Mutating a nanobody against a DUF3168 domain-containing protein

The target is a DUF3168 domain-containing protein, with this sequence: MDPQQELFTELLLELKEKYQDTGIGVYDTFLPPDKTPYPFVYLADSTQDDQANKTTVFGAVSQVIHVWHNNPRQRGTLSKILLEIKDMCYKIGETKNFGWSLVRVNQRILSDTTTKEPLMHGVLELEFTFN

The starting nanobody, numbered sequentially like the target, is: QVQLQESGGGLVQAGGSLKLSCTASGLTFSEFRMGWFRQIARKKREFVASINRNGDEINYLDSVKGRFIISRDDAKNTLYLQMNSLKPEDTAVYYCAAMWMMLKRLTESLVEYWGQGTQVTVSS

In silico complex, binder last:
Amino acid sequence: MDPQQELFTELLLELKEKYQDTGIGVYDTFLPPDKTPYPFVYLADSTQDDQANKTTVFGAVSQVIHVWHNNPRQRGTLSKILLEIKDMCYKIGETKNFGWSLVRVNQRILSDTTTKEPLMHGVLELEFTFN
Amino acid sequence: QVQLQESGGGLVQAGGSLKLSCTASGLTFSEFRMGWFRQIARKKREFVASINRNGDEINYLDSVKGRFIISRDDAKNTLYLQMNSLKPEDTAVYYCAAMWMMLKRLTESLVEYWGQGTQVTVSS
Repeated sequence: MDPQQELFTELLLELKEKYQDTGIGVYDTFLPPDKTPYPFVYLADSTQDDQANKTTVFGAVSQVIHVWHNNPRQRGTLSKILLEIKDMCYKIGETKNFGWSLVRVNQRILSDTTTKEPLMHGVLELEFTFN
Repeated sequence: QVQLQESGGGLVQAGGSLKLSCTASGLTFSEFRMGWFRQIARKKREFVASINRNGDEINYLDSVKGRFIISRDDAKNTLYLQMNSLKPEDTAVYYCAAMWMMLKRLTESLVEYWGQGTQVTVSS
């Protein structure tokens, strides 16, 4: 039983289902192809920290989700995608072998709009605990 | 929690050398474009140098080209800046910066994580 892999798989599945048929690609592990259409979502590698007491194993998984866009006139679309993903993450309660609680969220939007190739980068940092 | 910790700053006479280090924790170092910015008193931070995840795309501020060498050691999660032929105008607080690997160059407004800074002072 691998809590990190269970959560990662669940997140990837839910993201792909959420954005199916929207034109928003969802990627993991490998860099998206050159010329991948914006906006898109990238599920980064996660990290896990285990603890145990005498009778149970519990711990935390830290996960980062990136959202990229290249149109500064659509900052509201980027914010909407971040809110949708955050809401989805709060609703994860169980996977096959583990119960989950989202206990910390940090959200940032970074941008460079001073060039002819503007770019916006949403970063969603998540901490889940499992039992 | 992500942390970037700089070291190696200090006082040096003009013409001298310093080597800065930045050790990263709480992130997968190989997924980041890394670099250095510097802040001369009360001015905006200015780009100094960047190096992509693979080490094969390096950019320098024109005024430091040929004097500064950026490098990275992914096994140690450490970024370096070798500063040679230092000039008084290089006096600044130097900041380590991390930006996600998908970006083609290090741009201040897209930096995801900043270090706390290390002072470099070059006396004449």

All structures and effects described here are a model's predictions, plausible but unverified by experiment.

The first variant makes four CDR3 mutations: Met101Glu, Leu103Pro, Thr107Ser and Glu112Ala. Met101 rests on target Leu31, Leu103 on target Trp68 and Leu119, and Thr107 on target Asp112. Glu112 lies against target Val123 and hydrogen bonds through its backbone to target Arg108. Following these mutations, the target is predicted to be bound better, and the variant becomes the current lead.

The pose shifts. Glu101 has no stable partner, Pro103 keeps the leucine's contacts, Ser107 hydrogen bonds to target Asp112, and Ala112 keeps the backbone bond. Binder Trp100 trades target Tyr42 and Trp68 for His121, while binder Arg105 gains a salt bridge to target Asp112 and a hydrogen bond to Thr115. The new polar contacts may explain the gain, though no single mutation can be credited.

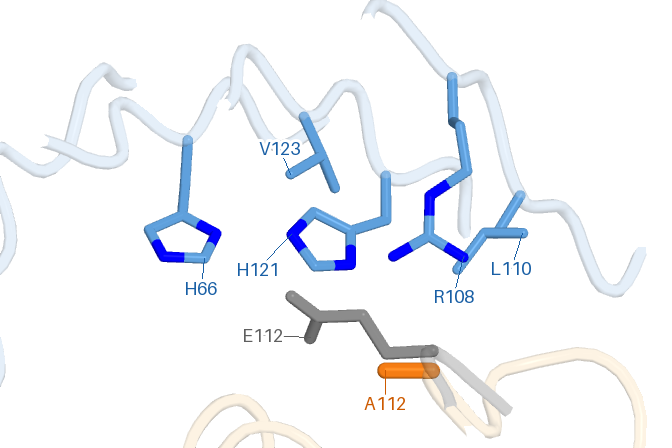
Glu112Ala near target Arg108 and Val123, with the old side chain gray, the new one orange and target residues blue. In every panel, a dashed line is a polar contact in that particular model; a bond that most other predictions lack is treated as absent in the text.

Next come Ser109Gly and Ala112Glu in CDR3. Ser109 hydrogen bonds to the backbone of target Ser111 and leans on Asp112, while Ala112 holds target Arg108 by its backbone. The modelled complex is less stable than the current lead's, and no reliable pose emerges. Restoring the glutamate may suit the shifted loop poorly, but its effect can't be separated from the glycine's.

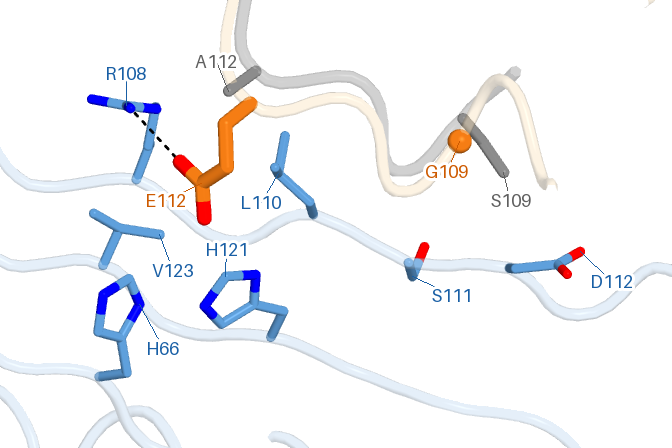
Ala112Glu and Ser109Gly, with target Arg108, Ser111 and Asp112.

Another CDR3 variant combines Arg105Lys, Ser109Val, Leu110Ile and Tyr113Ile. Arg105 reaches target Asp112, Thr115, Glu117 and Leu119, and Ser109 bonds to target Ser111. Binder Leu110 covers target Leu110, Ser111 and Asp112, and Tyr113 hydrogen bonds to target Glu125. The nanobody is now expected to bind much less readily, and its placement is uncertain. Lysine offers fewer hydrogen bonds than arginine, and valine and isoleucine have no hydroxyl, so several polar links probably go at once.

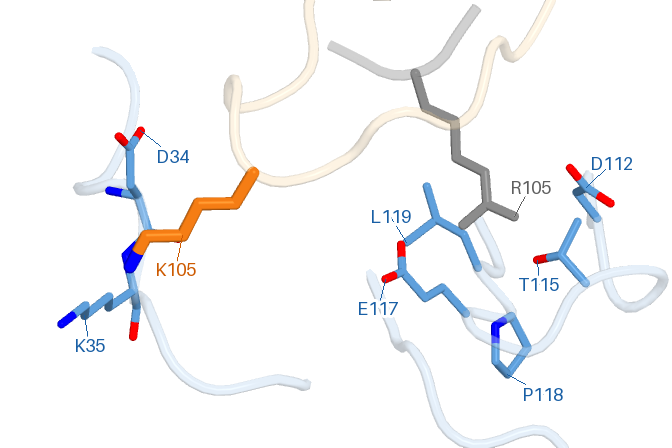
Arg105Lys, overlaid on the earlier pose, with target Asp112, Thr115 and Glu117.

Trp100Arg and Met102Trp alter two hydrophobic CDR3 residues. Trp100 sits on target Val64, His66 and His121, and Met102 on target Leu31, Pro32 and Phe40. The pair renders the nanobody far less potent at binding in the prediction, with no convincing pose. Arginine may be a poor substitute for a broad ring, and tryptophan may be too bulky where flexible methionine fits.

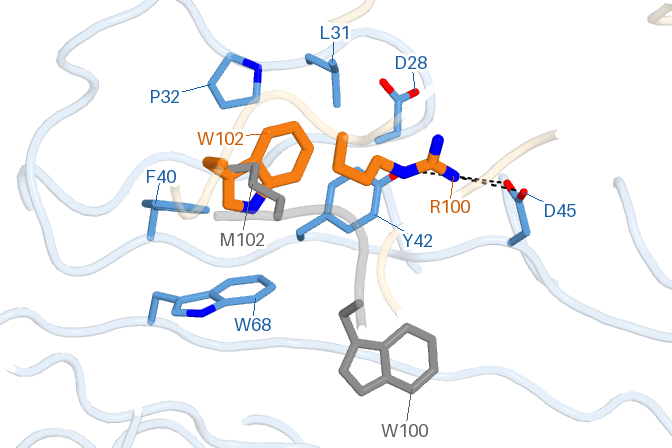
Met102Trp and Trp100Arg, with target Leu31, Pro32, Phe40 and Trp68.

Leu110Asn and Ala112Asp change the CDR3 residues lying on target Leu110 to Asp112 and bonded to target Arg108, respectively. The predicted effect on binding is strongly negative, and the model finds no settled arrangement. A likely cost is putting a polar amide against the target's leucine, though the aspartate may contribute.

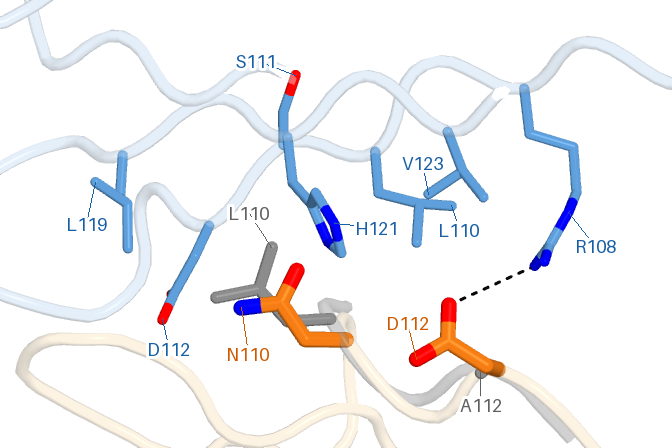
Leu110Asn and Ala112Asp, with target Arg108, Leu110 and Asp112.

The next variant has Glu31Arg in CDR1 with Lys104Arg and Ser109Gly in CDR3. Glu31 sits near the like-charged target Asp45, Lys104 has no regular partner, and Ser109 bonds to target Ser111. Following these mutations, the target is expected to be bound far worse. No dependable pose is available to explain why, and relieving a charge repulsion is evidently not enough here.

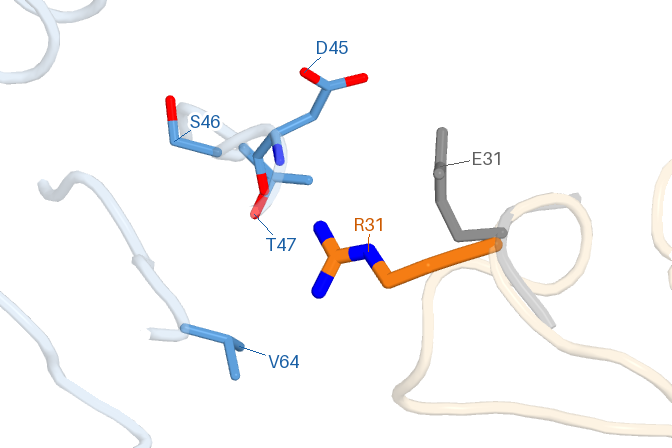
Glu31Arg, overlaid on the earlier pose, with target Asp45 and Ser46.

Glu31Ser, Met102Gly and Lys104Gly shorten the acid near target Asp45, the methionine on target Leu31, Pro32 and Phe40, and the unpartnered lysine. The computed complex is less stable and its geometry is unclear. Two glycines may loosen CDR3 while giving up the methionine's packing.

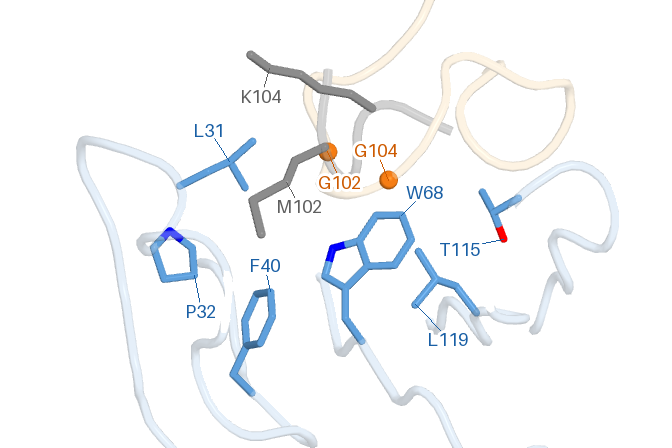
Met102Gly and Lys104Gly, with target Leu31, Pro32 and Phe40.

Val111Ala and Tyr113His come toward the end of CDR3, where Val111 only grazes target Leu110 and Tyr113 bonds to target Glu125. The nanobody is predicted to bind less readily, without a trustworthy pose. Histidine can donate a hydrogen bond, but it is shorter than tyrosine and may not reach the glutamate.

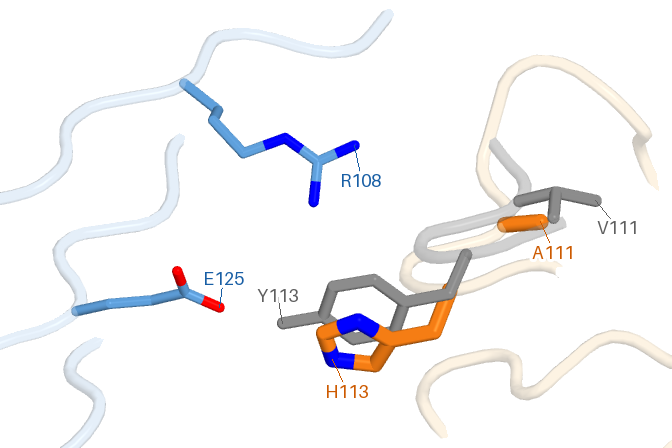
Tyr113His and Val111Ala, with target Arg108 and Glu125.

Leu106Ile is paired with Ser109Gly, both in CDR3. Leu106 has no consistent target contact, and Ser109 touches target Ser111 and Asp112. These mutations render the nanobody more potent at binding in the model, and both pass into the current lead.

Ile106 still makes no lasting contact, while Gly109 forms a backbone-to-backbone hydrogen bond with target Ser111. Glycine's freedom may help the loop lie along that strand. It also appeared in two losing variants, so either their other mutations caused the losses or it needs Ile106.

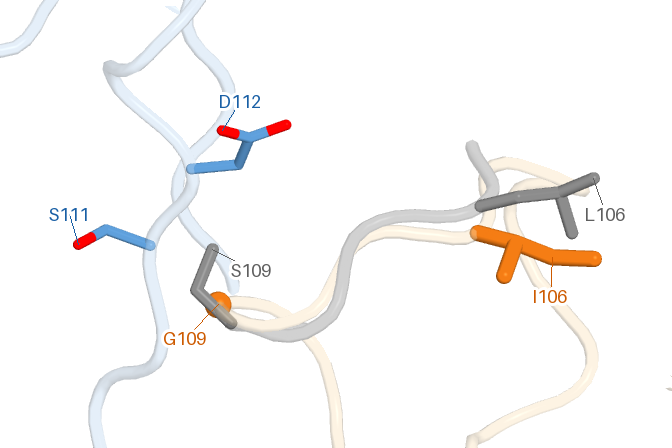
Ser109Gly and Leu106Ile, with target Ser111 and Asp112.

Trp100Phe, Pro103Thr, Ser107Met and Tyr113Ile all fall in CDR3. Trp100 now spans target His66, His121, Val123 and Glu125, and Pro103 rests on target Trp68 and Leu119. Ser107 and Tyr113 bond to target Asp112 and Glu125, respectively. The computed effect on binding is strongly negative, with no well-defined pose. A smaller ring, a less rigid loop and the loss of both hydroxyls that served the target's acids are all plausible causes.

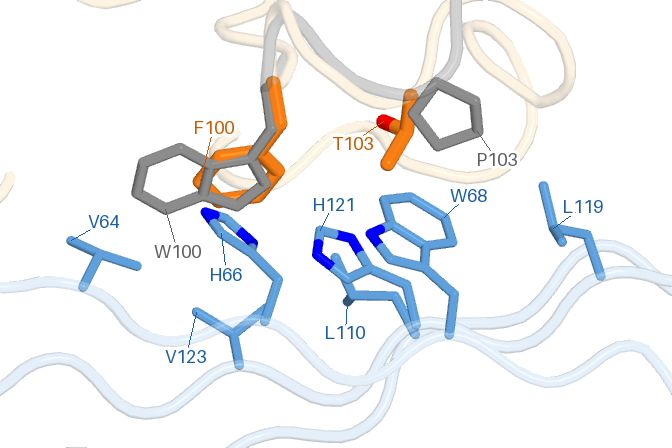
Trp100Phe and Pro103Thr, overlaid on the earlier pose, with target His66, Trp68 and His121.

Then come Met102Asn, Gly109Arg, Leu110Asp and Tyr113Phe in CDR3. Met102 contacts target Leu31, Pro32, Phe40 and Tyr42, and Gly109 pairs with target Ser111. Binder Leu110 covers target Leu110 to Asp112, and Tyr113 bonds to target Glu125. With these mutations, the target is predicted to be bound far worse.

The pose moves. Asn102 touches target Trp68, Arg109 bonds to the backbone of target Ser111 and forms a salt bridge with Asp112, and Asp110 bonds to target His121. Binder Arg53 also picks up hydrogen bonds. However, Phe113 loses target Glu125, Trp100 leaves target Val123, and Pro103 leaves target Leu119. The added polar contacts apparently cannot pay for the lost packing and tyrosine bond.

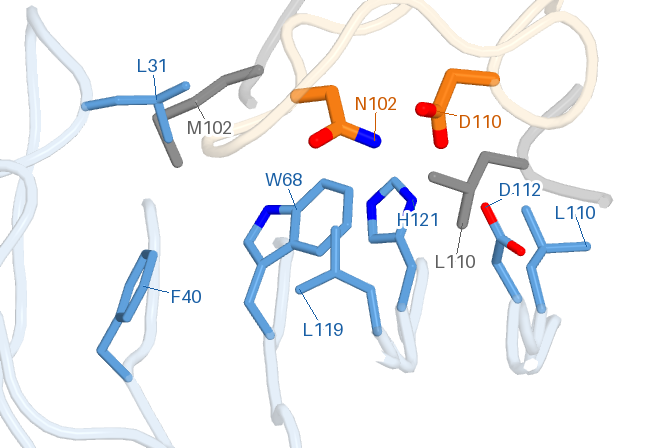
Met102Asn and Leu110Asp, with target Trp68, Leu110 and His121.

Glu31Arg, Met102Gly and Lys104Arg are tried together. Glu31 and Lys104 have no firm partners in the current lead, while Met102 lies on the hydrophobic patch around target Phe40. The complex is predicted to be much less stable, and the nanobody can't be placed with confidence. Losing the methionine's packing is one possible cost.

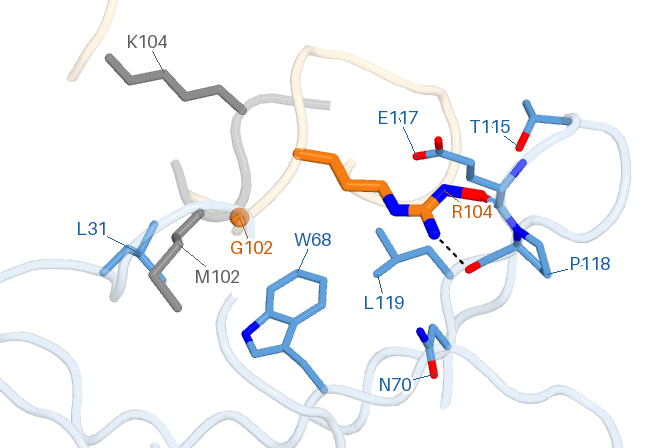
Met102Gly and Lys104Arg, with target Leu31, Trp68 and Glu117.

The next variant takes just Glu31Arg and Lys104Arg, at those two unengaged positions. The nanobody is expected to bind much less readily, again with an uncertain pose. The arginine pair is therefore unfavorable in this background even with Met102 present, for reasons the contacts don't reveal.

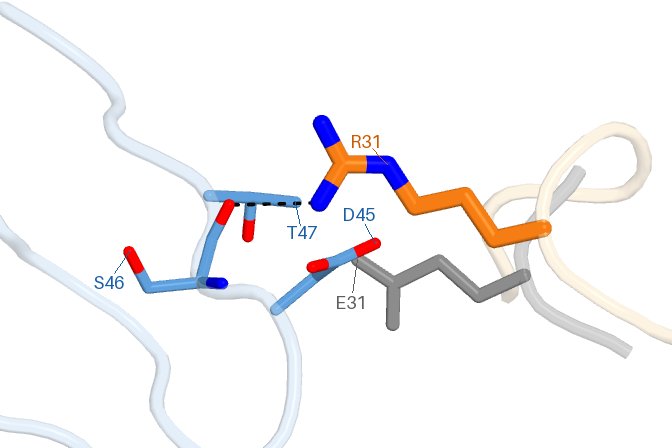
Glu31Arg, with target Asp45, Ser46 and Thr47.

Asp56Gly in CDR2 and Met99Gln in CDR3 replace two residues with no persistent target contact. They render the nanobody more potent at binding in the prediction, and this becomes the current lead. Neither new residue engages the target, though binder Leu110 gains target Leu119 and Met102 loses target Leu31. The benefit may come indirectly through loop shape or charge, but the contacts don't settle it.

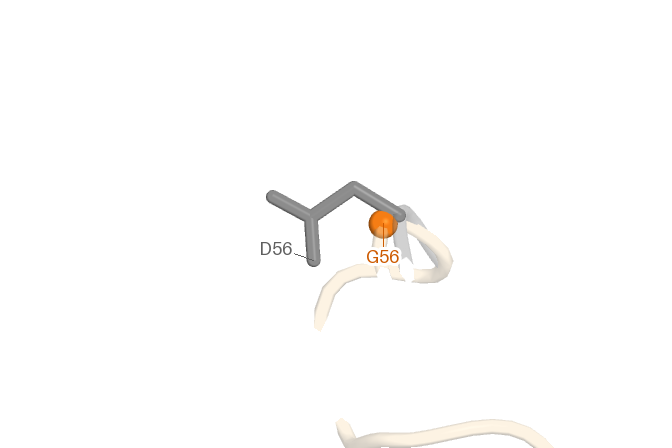
Asp56Gly, with the old binder overlaid on the new pose and no target residue near enough to draw.

Glu31Arg, Met102Gly and Lys104Arg are now applied to this lead. Here Glu31 is close to target Asp45, Met102 rests on target Pro32, Phe40 and Trp68, and Lys104 brushes target Asp34. The predicted effect on binding is positive, and all three join the current lead.

Arg31 lies against target Asp45 and bonds to the backbone of Ser46, replacing repulsion with a complementary charge. Gly102 only skims target Leu31 and Trp68. Arg104 forms a salt bridge with target Asp112, bonds to the backbone of Glu117 and packs against Glu117 and Leu119, largely taking over from binder Arg105. Binder Trp100 gains target Glu125. The same trio fared very badly before Asp56Gly and Met99Gln, so one or both of those probably let the loops adopt this arrangement.

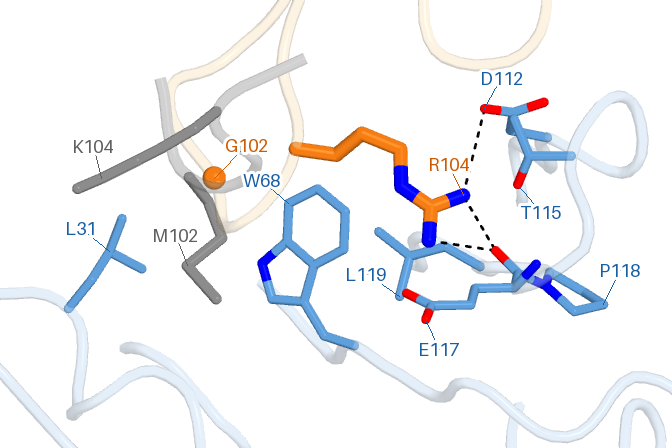
Lys104Arg and Met102Gly, with target Asp112, Glu117 and Leu119.

Glu101Asp, Gly102Ser, Leu110Phe and Tyr113Leu follow in CDR3. Glu101 now rests on target Leu31, and Gly102 lightly touches target Leu31 and Trp68. Binder Leu110 contacts target Trp68 and Leu110 to Asp112, and Tyr113 bonds to target Glu125. Following these mutations, the target is expected to be bound far worse, with no reliable pose. Phenylalanine may crowd the leucine's site, and Leu113 cannot replace the tyrosine's hydrogen bond.

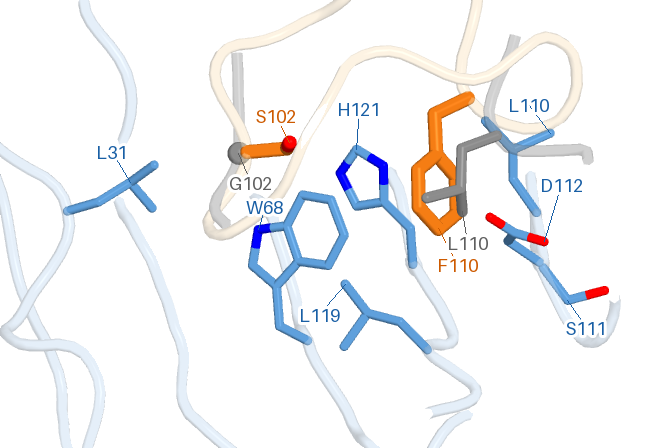
Leu110Phe and Gly102Ser, with target Leu31, Trp68 and Leu110.

Glu101Ile, Pro103Val and Tyr113Asn change the CDR3 residues touching target Leu31, Trp68 and Glu125, respectively. The modelled complex is much less stable and its arrangement is unresolved. Valine lacks proline's backbone constraint and asparagine lacks tyrosine's reach, either of which could matter.

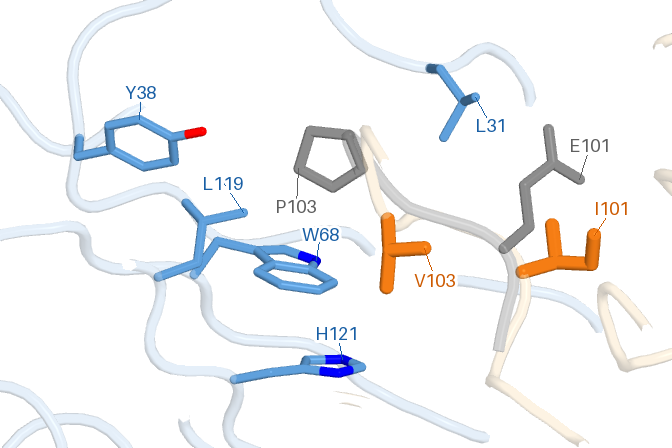
Pro103Val and Glu101Ile, with target Leu31 and Trp68.

The best design overall carries Glu31Arg, Asp56Gly, Met99Gln, Met101Glu, Met102Gly, Leu103Pro, Lys104Arg, Leu106Ile, Thr107Ser, Ser109Gly and Glu112Ala. It has a confidently modelled interface and is predicted to bind far better than the starting nanobody.

Its sequence is: QVQLQESGGGLVQAGGSLKLSCTASGLTFSRFRMGWFRQIARKKREFVASINRNGGEINYLDSVKGRFIISRDDAKNTLYLQMNSLKPEDTAVYYCAAQWEGPRRISEGLVAYWGQGTQVTVSS

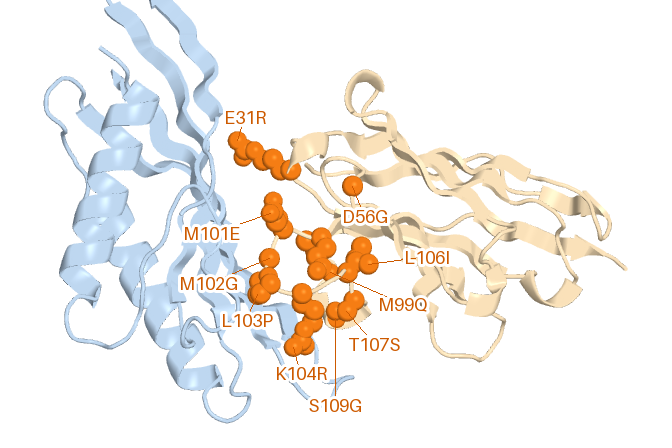
The final complex, with the target pale blue, the binder pale orange and side chains that differ from the start as orange spheres.

The predictions favor a CDR3 that packs onto the target's strands and offers hydrogen bond donors to the surrounding acids. For packing, that means a large aromatic, Trp100, over target His66, His121 and Val123, with Pro103 on target Trp68 and binder Leu110 on target Trp68 and Leu110. For the acids, it means Tyr113 reaching target Glu125, and Ser107 plus an arginine at target Asp112. Small residues at binder positions 109 and 112 suit backbone bonding to target Ser111 and Arg108. Arg31 beside target Asp45 and Arg104 beside target Asp112 are favored only in the design that also has Gly56, Gln99 and Gly102.

The predictions argue against replacing binder Trp100, Pro103, Leu110 or Tyr113, and against trading hydrophobic packing for extra polar contacts. Every variant that altered one of those residues lost, although always with other mutations present, so their individual importance remains an inference.